# A minibinder against a barstar domain-containing protein

The target was a barstar (barnase inhibitor) domain-containing protein from Actinomycetes.

Target sequence: MTGRLGAVVGAAQPPGVYLWRSRAHHGAVRRELSALGWAAYPLNGRRITDANRSHEECARILAFPAWFGHNWDTLADCLSDLTWLRARGHVLIWDRYGVLAHADARAWQRAYEVFQAAIASRAGTNMAPLYLLLRGLGPISSPVSGAPIPLLDVVGVR

Starting binder: GPTPAEERRVAEADLRRLEARAASIGRMTDEQVGKVAGRLERMFRRAIEYYRERNREVARLAQRLLREVQRRAEREARRRAAA

In silico complex, binder last:
């Protein structure tokens, strides 16, 4: 399978938070990435309406330890680890991310900040990189800096 | 509540997580440990608090890792102060 993510992750586009305009099904994405030793994690934004829900869903989909504190500080700590997830790289796909942004703007800002920092902290090490891909309607500017969120667009072929 | 079998499975998974983290720490320099020591200490303290009455093996590993991180962070802090 020649998938757009497989051509981009770990190559032309550095680890980061990106807007992703693909309609690819999660099963197909998972199979494509797994062939390269990468893992994909569907984060269903429909359930993520506040800080507590964002902590719970991340813990579930990324298999956080039982001592996870369900707060932003321990979320940051866990995202900076992930050593229990055996993959060459991690791609978290947040569908319907606009739900949190609309329902709880402060939690959206904190989530974005925590993910961005964790992704950056991993990039400076030998750890498997982490990507966060935002799909669906929602803010297109960073809630932290105001800068445009980069587009993980046109994978390879234009 | 969770069954004893479910509790064992959770504890075994967390033990594996701590072992993987120990290996990761073993690959780090004292400088790298020093930069993340606060995060590591918080995680290990939470594991100790959660498991001290639930699973002695997990709690003991977390305690050992906490002490190792503290020692390495203190050693790094002394090196920076002496430079």
């Amino acid at each position: 399978m020649t998938g757009r993510l497989g051509a981009v992750v770990g190559a032309a586009q550095p680890p980061g938070v990106y807007l992703w305009r693909s309609r690819a099904h999660h099963g197909a994405v998972r199979r494509e990435l797994s062939a390269l030793g990468w893992a994909a994690y569907p984060l269903n934004g429909r359930r993520i309406t506040d800080a507590n829900r964002s902590h719970e869903e991340c813990a579930r989909i990324l298999a956080f330890p039982a001592w996870f504190g369900h707060n932003w500080d321990t979320l940051a700590d866990c995202l900076s680890d992930l050593t229990w997830l055996r993959a060459r790289g991690h791609v978290l796909i947040w569908d319907r991310y606009g739900v949190l942004a609309h329902a709880d703007a402060r939690a959206w800002q904190r989530a974005y900040e925590v993910f961005q920092a964790a992704i950056a902290s991993r990039a400076g090490t030998n750890m498997a990189p982490l990507y966060l891909l935002l799909r669906g309607l929602g803010p297109i500017s960073s809630p932290v800096s105001g800068a445009p969120i980069p587009l993980l667009d046109v994978v390879g072929v234009r | 509540g969770p069954t004893p079998a479910e509790e064992r499975r959770v504890a075994e998974a967390d033990l594996r997580r701590l072992e993987a983290r120990a290996a990761s720490i073993g690959r780090m320099t004292d400088e790298q440990v020093g930069k993340v020591a606060g995060r590591l200490e918080r995680m290990f303290r939470r594991a100790i608090e959660y498991y001290r009455e639930r699973n002695r093996e997990v709690a003991r590993l977390a305690q050992r890792l906490l002490r190792e991180v503290q020692r390495r962070a203190e050693r790094e802090a002394r090196r920076r102060a002496a430079a």

All structures and outcomes here were computed, and they remain predictions that no experiment has checked.

## The two contact helices

The first mutant combined p.Arg39Lys and p.Arg46Tyr in the binder's second helix. Arg39 had rested against the target's Asp77 and Ser80, and Arg46 against its Trp67 and Thr74. Predicted binding was about level with that of the parent, meaning the best design so far, so neither edit was kept. Lys39 hydrogen-bonded to Ser80 and Tyr46 took over the arginine's partners, while binder Met43 lost touch with Asp77.

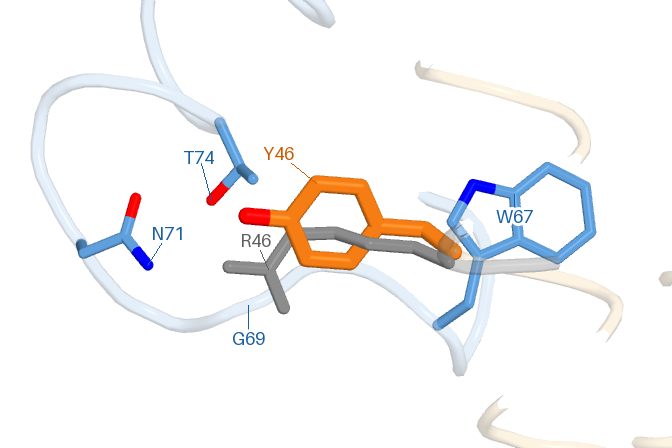
The p.Arg46Tyr edit near target Trp67 and Thr74, with the old side chain gray, the new one orange and target residues blue. Throughout, dashed lines are the polar contacts of just the one model drawn; the text counts only contacts that most of the models share.

In the first helix, p.Leu18Ile and p.Ser24Asp were tried together. Leu18 had leaned on the target's Trp67, and Ser24 had just grazed its Thr83. This mutant was predicted to bind far more weakly than the parent. It could not be placed reliably on the target, so there were no new contacts to interpret, and neither edit could be singled out.

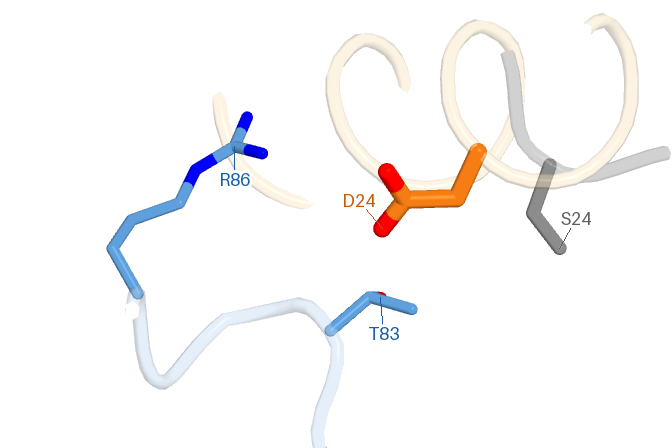
The p.Ser24Asp edit with target Thr83 and Arg86.

Next, p.Arg46Tyr was paired with p.Glu53Asp. Arg46 lay across target Trp67 and Thr74, while Glu53 sat in a loop with no lasting partner on the target. Predicted affinity went up, and this mutant became the parent. Tyr46 kept the arginine's contacts and also reached target Asp77 with a hydrogen bond, although binder Met43 again let go of that aspartate. Asp53 stayed clear of the target. A ring ending in a hydroxyl plausibly suited this mixed aromatic and polar patch, but the tyrosine had brought no gain alongside Lys39, so the credit belonged to the pair.

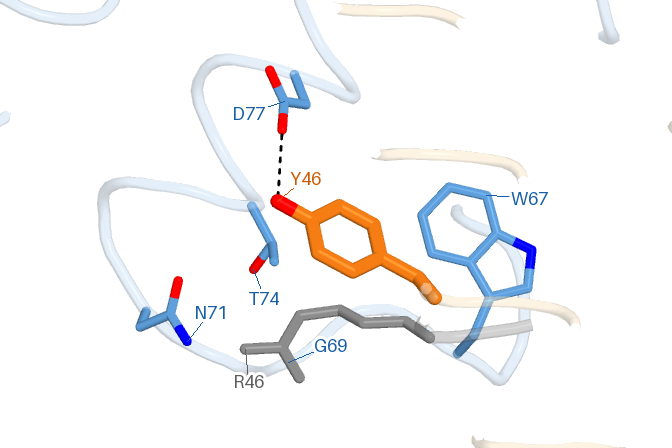
The p.Arg46Tyr edit with target Trp67, Thr74 and Asp77.

Another mutant carried p.Arg21Gly, p.Arg42Pro and p.Tyr46Leu. Binder Arg21 and Arg42 had formed salt bridges with target Asp81 and Asp77 respectively, and Tyr46 had spanned Trp67, Thr74 and Asp77. The modelled effect on binding was a large reduction. The binder docked differently, with Gly21 disengaged, Pro42 against the target's own Arg21, and Leu46 against that arginine and Ile140. Losing the salt bridges while putting glycine and proline into helices probably undermined the original fit.

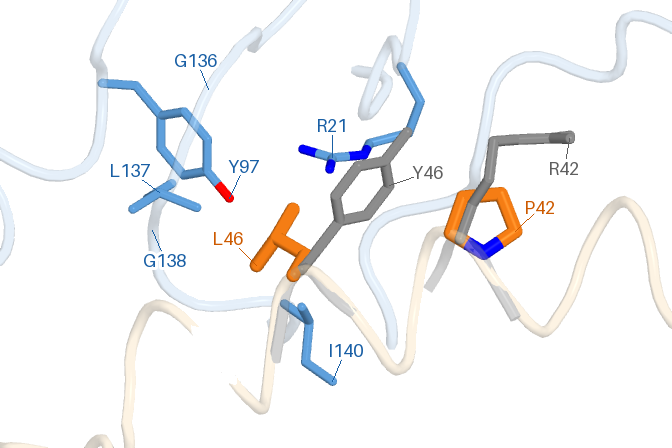
The p.Tyr46Leu and p.Arg42Pro edits near target Arg21 and Ile140, with the old binder overlaid on the new pose.

## Around the target's Trp67

On its own, p.Tyr46Gln replaced the ring lying against target Trp67, Thr74 and Asp77. It was predicted to be unfavorable for binding. Gln46 touched only Thr74, and new contacts with Trp67 from binder Asp14, Leu18 and Tyr51 did not compensate. Glutamine probably offered too little nonpolar surface to cover the indole as tyrosine or the long stem of arginine had.

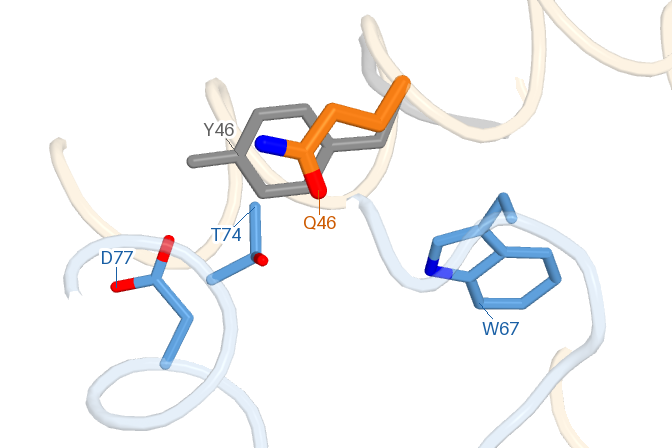
The p.Tyr46Gln edit with target Trp67, Thr74 and Asp77.

One turn along the helix, p.Tyr50Phe removed the hydroxyl from a ring resting on target Ala66 and Trp67. For this mutant, computed binding was lower. Phe50 kept those partners and binder Leu18 met Trp67, but the first helix lost its hold elsewhere. Binder Asp14 left target Pro65, and the hydrogen bonds from Asp14 and Arg17 to the target backbone disappeared. The hydroxyl may have helped position these polar groups indirectly.

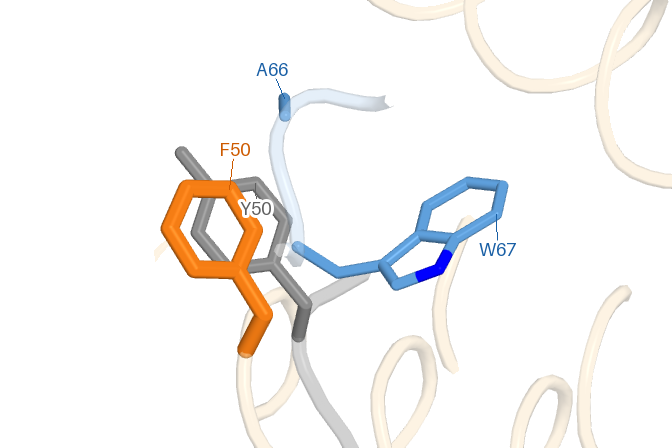
The p.Tyr50Phe edit with target Ala66 and Trp67.

The edit p.Asp14Glu lengthened a first-helix residue that touched target Pro65 and hydrogen-bonded to the backbone of Ala66. The mutant was expected to bind more strongly than the parent, and replaced it. Glu14 only brushed Pro65, Ala66 and Trp67, so its own contacts did not explain the gain. A small resettling of the binder may have helped, since its Arg39 now met target Asp81 and its Met43 met Trp84.

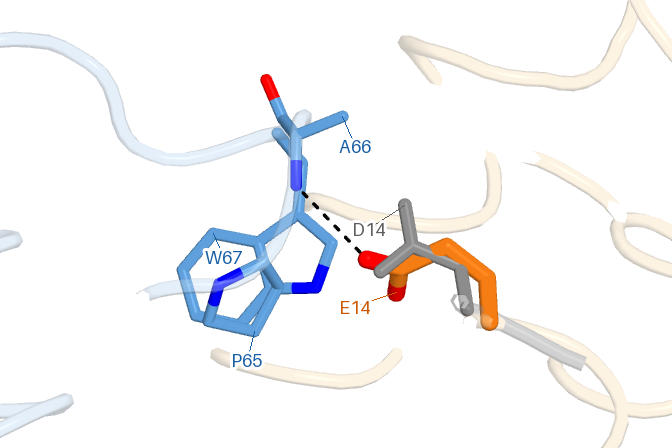
The p.Asp14Glu edit with target Pro65, Ala66 and Trp67.

## Asp81 and the Ala63 to Trp67 loop of the target

The edits p.Arg21Glu, p.Leu40Phe and p.Tyr51Trp came together. Binder Arg21 had paired with target Asp81 and hydrogen-bonded to Thr83, whereas Leu40 and Tyr51 had only skimmed Asp81 and Ala66 respectively. Predicted affinity went down. The new rings remained just as peripheral, binder Ser24 settled against Thr83, and Glu21 put a negative charge beside Asp81. Trading attraction for repulsion was the likeliest cause, though it was not tested alone.

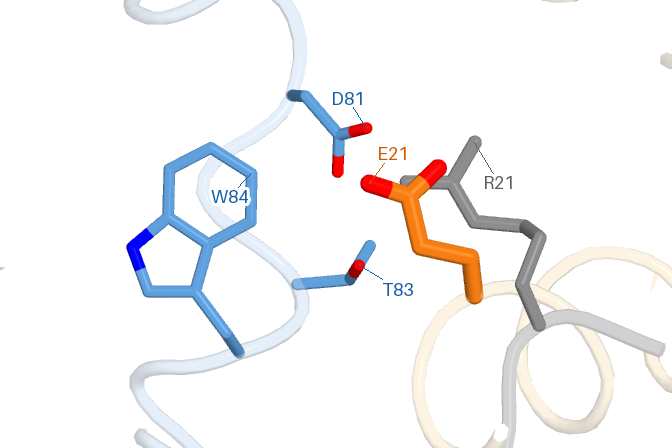
The p.Arg21Glu edit with target Asp81, Thr83 and Trp84.

With p.Arg17Lys, the charge stayed but the guanidinium group went. Arg17 had hydrogen-bonded to the backbone of target Ala63 and lain against Pro65 and Trp84. The predicted effect was a large loss of binding. Lys17 made none of those contacts and ended up near the like charge of target Arg86. Binder Arg21 also lost its bond to Thr83, while Ala47 moved against Trp67. The site apparently needed arginine's flat, hydrogen-bonding head, which a charged amine could not replace.

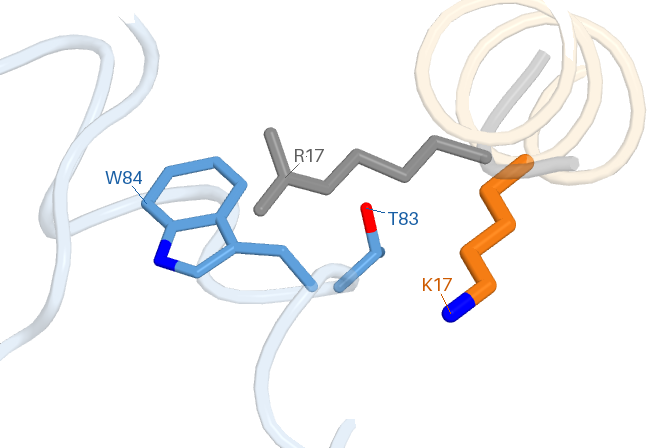
The p.Arg17Lys edit near target Thr83 and Trp84, with the old binder overlaid on the new pose.

In the second helix, p.Ala47Thr enlarged a residue in only glancing contact with target Trp67. This was computed to be strongly unfavorable for binding. Thr47 gained a hydrogen bond to Trp67, but binder Arg39 lost its contact and salt bridge with Asp81. The branched side chain may have been too bulky here, shifting the helix at a cost that the new bond could not repay.

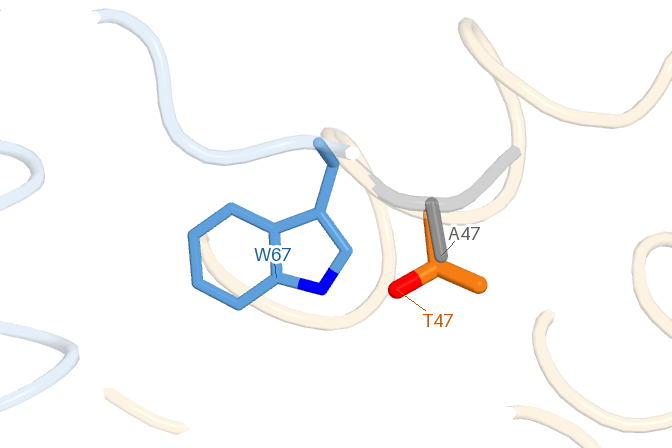
The p.Ala47Thr edit with target Trp67.

Its neighbor was changed by p.Tyr46Met, which removed the ring contacting target Trp67 and Thr74 and the hydroxyl bonded to Asp77. Predicted binding held steady, and the parent was retained. Met46 still covered Trp67 and Thr74 but did not engage Asp77. Set beside the glutamine result, this suggested that covering the tryptophan mattered more than aromaticity or the hydrogen bond.

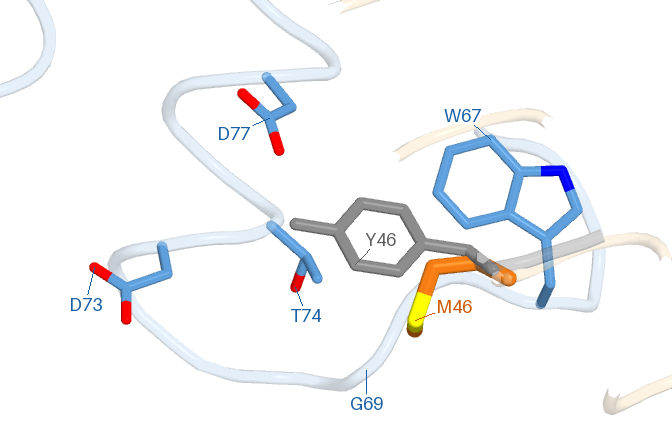
The p.Tyr46Met edit with target Trp67, Thr74 and Asp77.

Back in the first helix, p.Arg17Leu and p.Arg21Lys were combined. Arg17 had engaged target Ala63, Pro65 and Trp84, and Arg21 had held Asp81 and Thr83. The mutant was modelled as binding far more weakly than the parent. It adopted another pose, with Leu17 against target Gly98 and Lys21 finding no regular partner. Given the earlier lysine result, losing Arg17 might have been enough, but the edits were not separated.

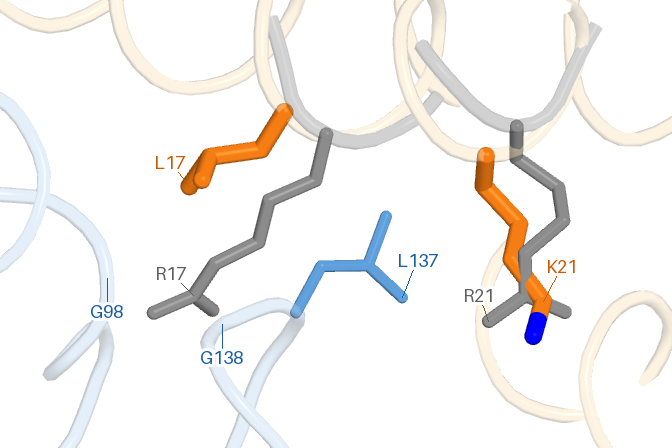
The p.Arg17Leu and p.Arg21Lys edits near target Gly98, Leu137 and Gly138, with the old binder overlaid on the new pose.

## The binder's outer surface and first helix

The edit p.Glu7Arg reversed a charge early in the first helix, at a residue with no persistent target contact. Predicted affinity rose, and the edit was carried forward. Arg7 also stayed off the target, so the contacts gave no explanation. Longer-range attraction to the acidic site was one possibility.

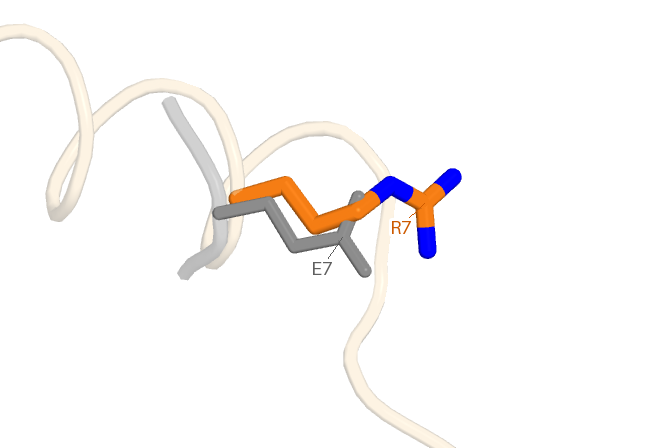
The p.Glu7Arg edit, with no target residue close enough to be drawn.

The next mutant joined p.Glu14Asp, p.Arg21Met and p.Asn55Asp. In this parent, Glu14 hydrogen-bonded to target Trp67, Arg21 bonded to Asp81 and Thr83, and the loop residue Asn55 was away from the target. The computed effect on binding was an improvement, and all three edits were kept.

Asp14 again lay against Pro65 and Trp67 and bonded to the Ala66 backbone, Met21 nestled against Asp81 and Trp84, and Asp55 remained uninvolved. Binder Arg17, Leu18 and Ser24 picked up target Phe64, Trp67 and Thr83 respectively, while Tyr46 released Asp77 and Met43 lost a contact with Trp67. Closer seating of the first helix may have outweighed the missing salt bridge, though no single edit could be credited.

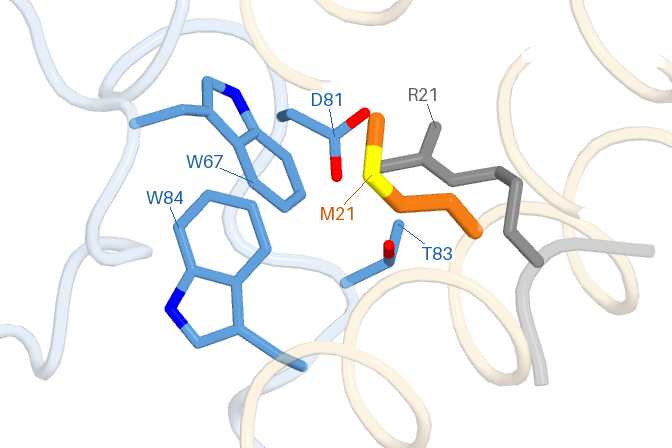
The p.Arg21Met edit with target Trp67, Asp81, Thr83 and Trp84.

In the third helix, p.Arg60Glu reversed the charge of a residue that did not engage the target. It was predicted to be roughly neutral for binding and was not kept. Glu60 found no partner either, as might be expected outside the interface.

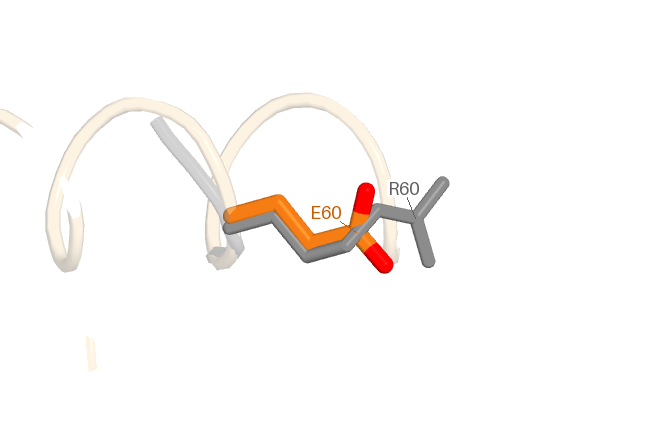
The p.Arg60Glu edit, with no target residue near enough to be shown.

The edit p.Arg17Val shortened the side chain that bonded to the target's Ala63 backbone and lay along Phe64, Pro65 and Trp84. Predicted binding was far lower. The binder changed pose, leaving Val17 against target Gly98 and Leu137. Valine had neither arginine's reach nor its hydrogen-bond donors, which again suggested that Arg17 anchored the original arrangement.

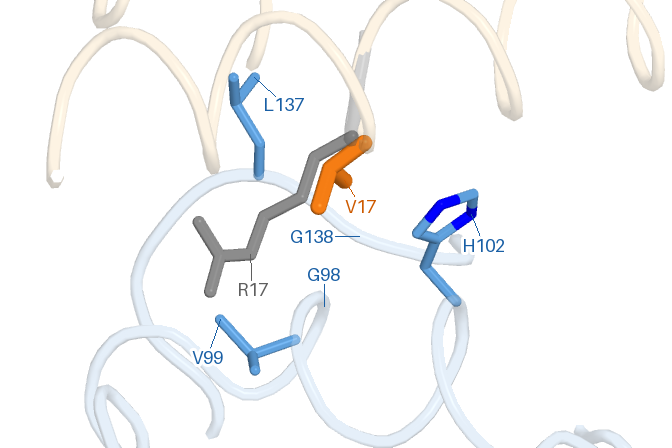
The p.Arg17Val edit near target Gly98 and Leu137, with the old binder overlaid on the new pose.

## The whole interface

The best design carried p.Glu7Arg, p.Arg21Met, p.Arg46Tyr, p.Glu53Asp and p.Asn55Asp, with position 14 back at aspartate. It was predicted to bind far better than the starting design, through a confidently modelled interface.

Final binder: GPTPAERRRVAEADLRRLEAMAASIGRMTDEQVGKVAGRLERMFRYAIEYYRDRDREVARLAQRLLREVQRRAEREARRRAAA

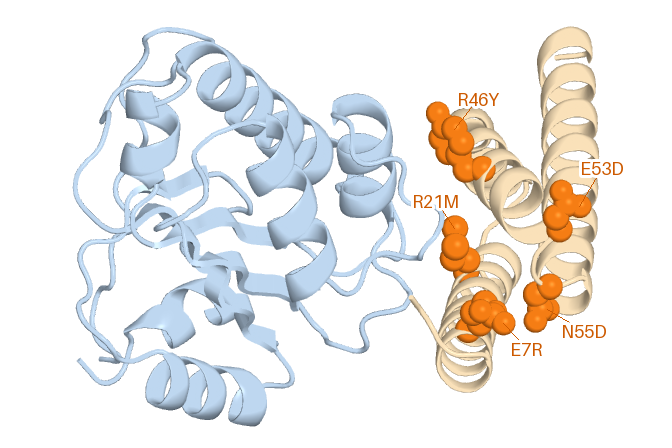
The final complex, with the target pale blue, the binder pale orange and side chains that differ from the start as orange spheres.

The predictions favored a binder that surrounded the target's Trp67, here with Asp14, Leu18, Tyr46, Ala47, Tyr50 and Tyr51. Position 46 needed enough nonpolar surface to span Trp67 and Thr74, from tyrosine or methionine rather than glutamine. Position 47 did better as a small alanine, position 50 with its tyrosine hydroxyl, and position 14 accommodated either acidic residue. Arginine at 17, reaching the target's Ala63 backbone, was the clearest requirement.

Along the target's acidic helix, the favored design kept Arg42 against Asp77 and Arg39 against Asp81, with Met43 touching both aspartates and Trp84. Position 21 could be arginine or methionine. The predictions argued against replacing Arg17 or putting threonine at 47 and, less certainly because other edits came with them, against an acid facing target Asp81 or glycine and proline in the contact helices.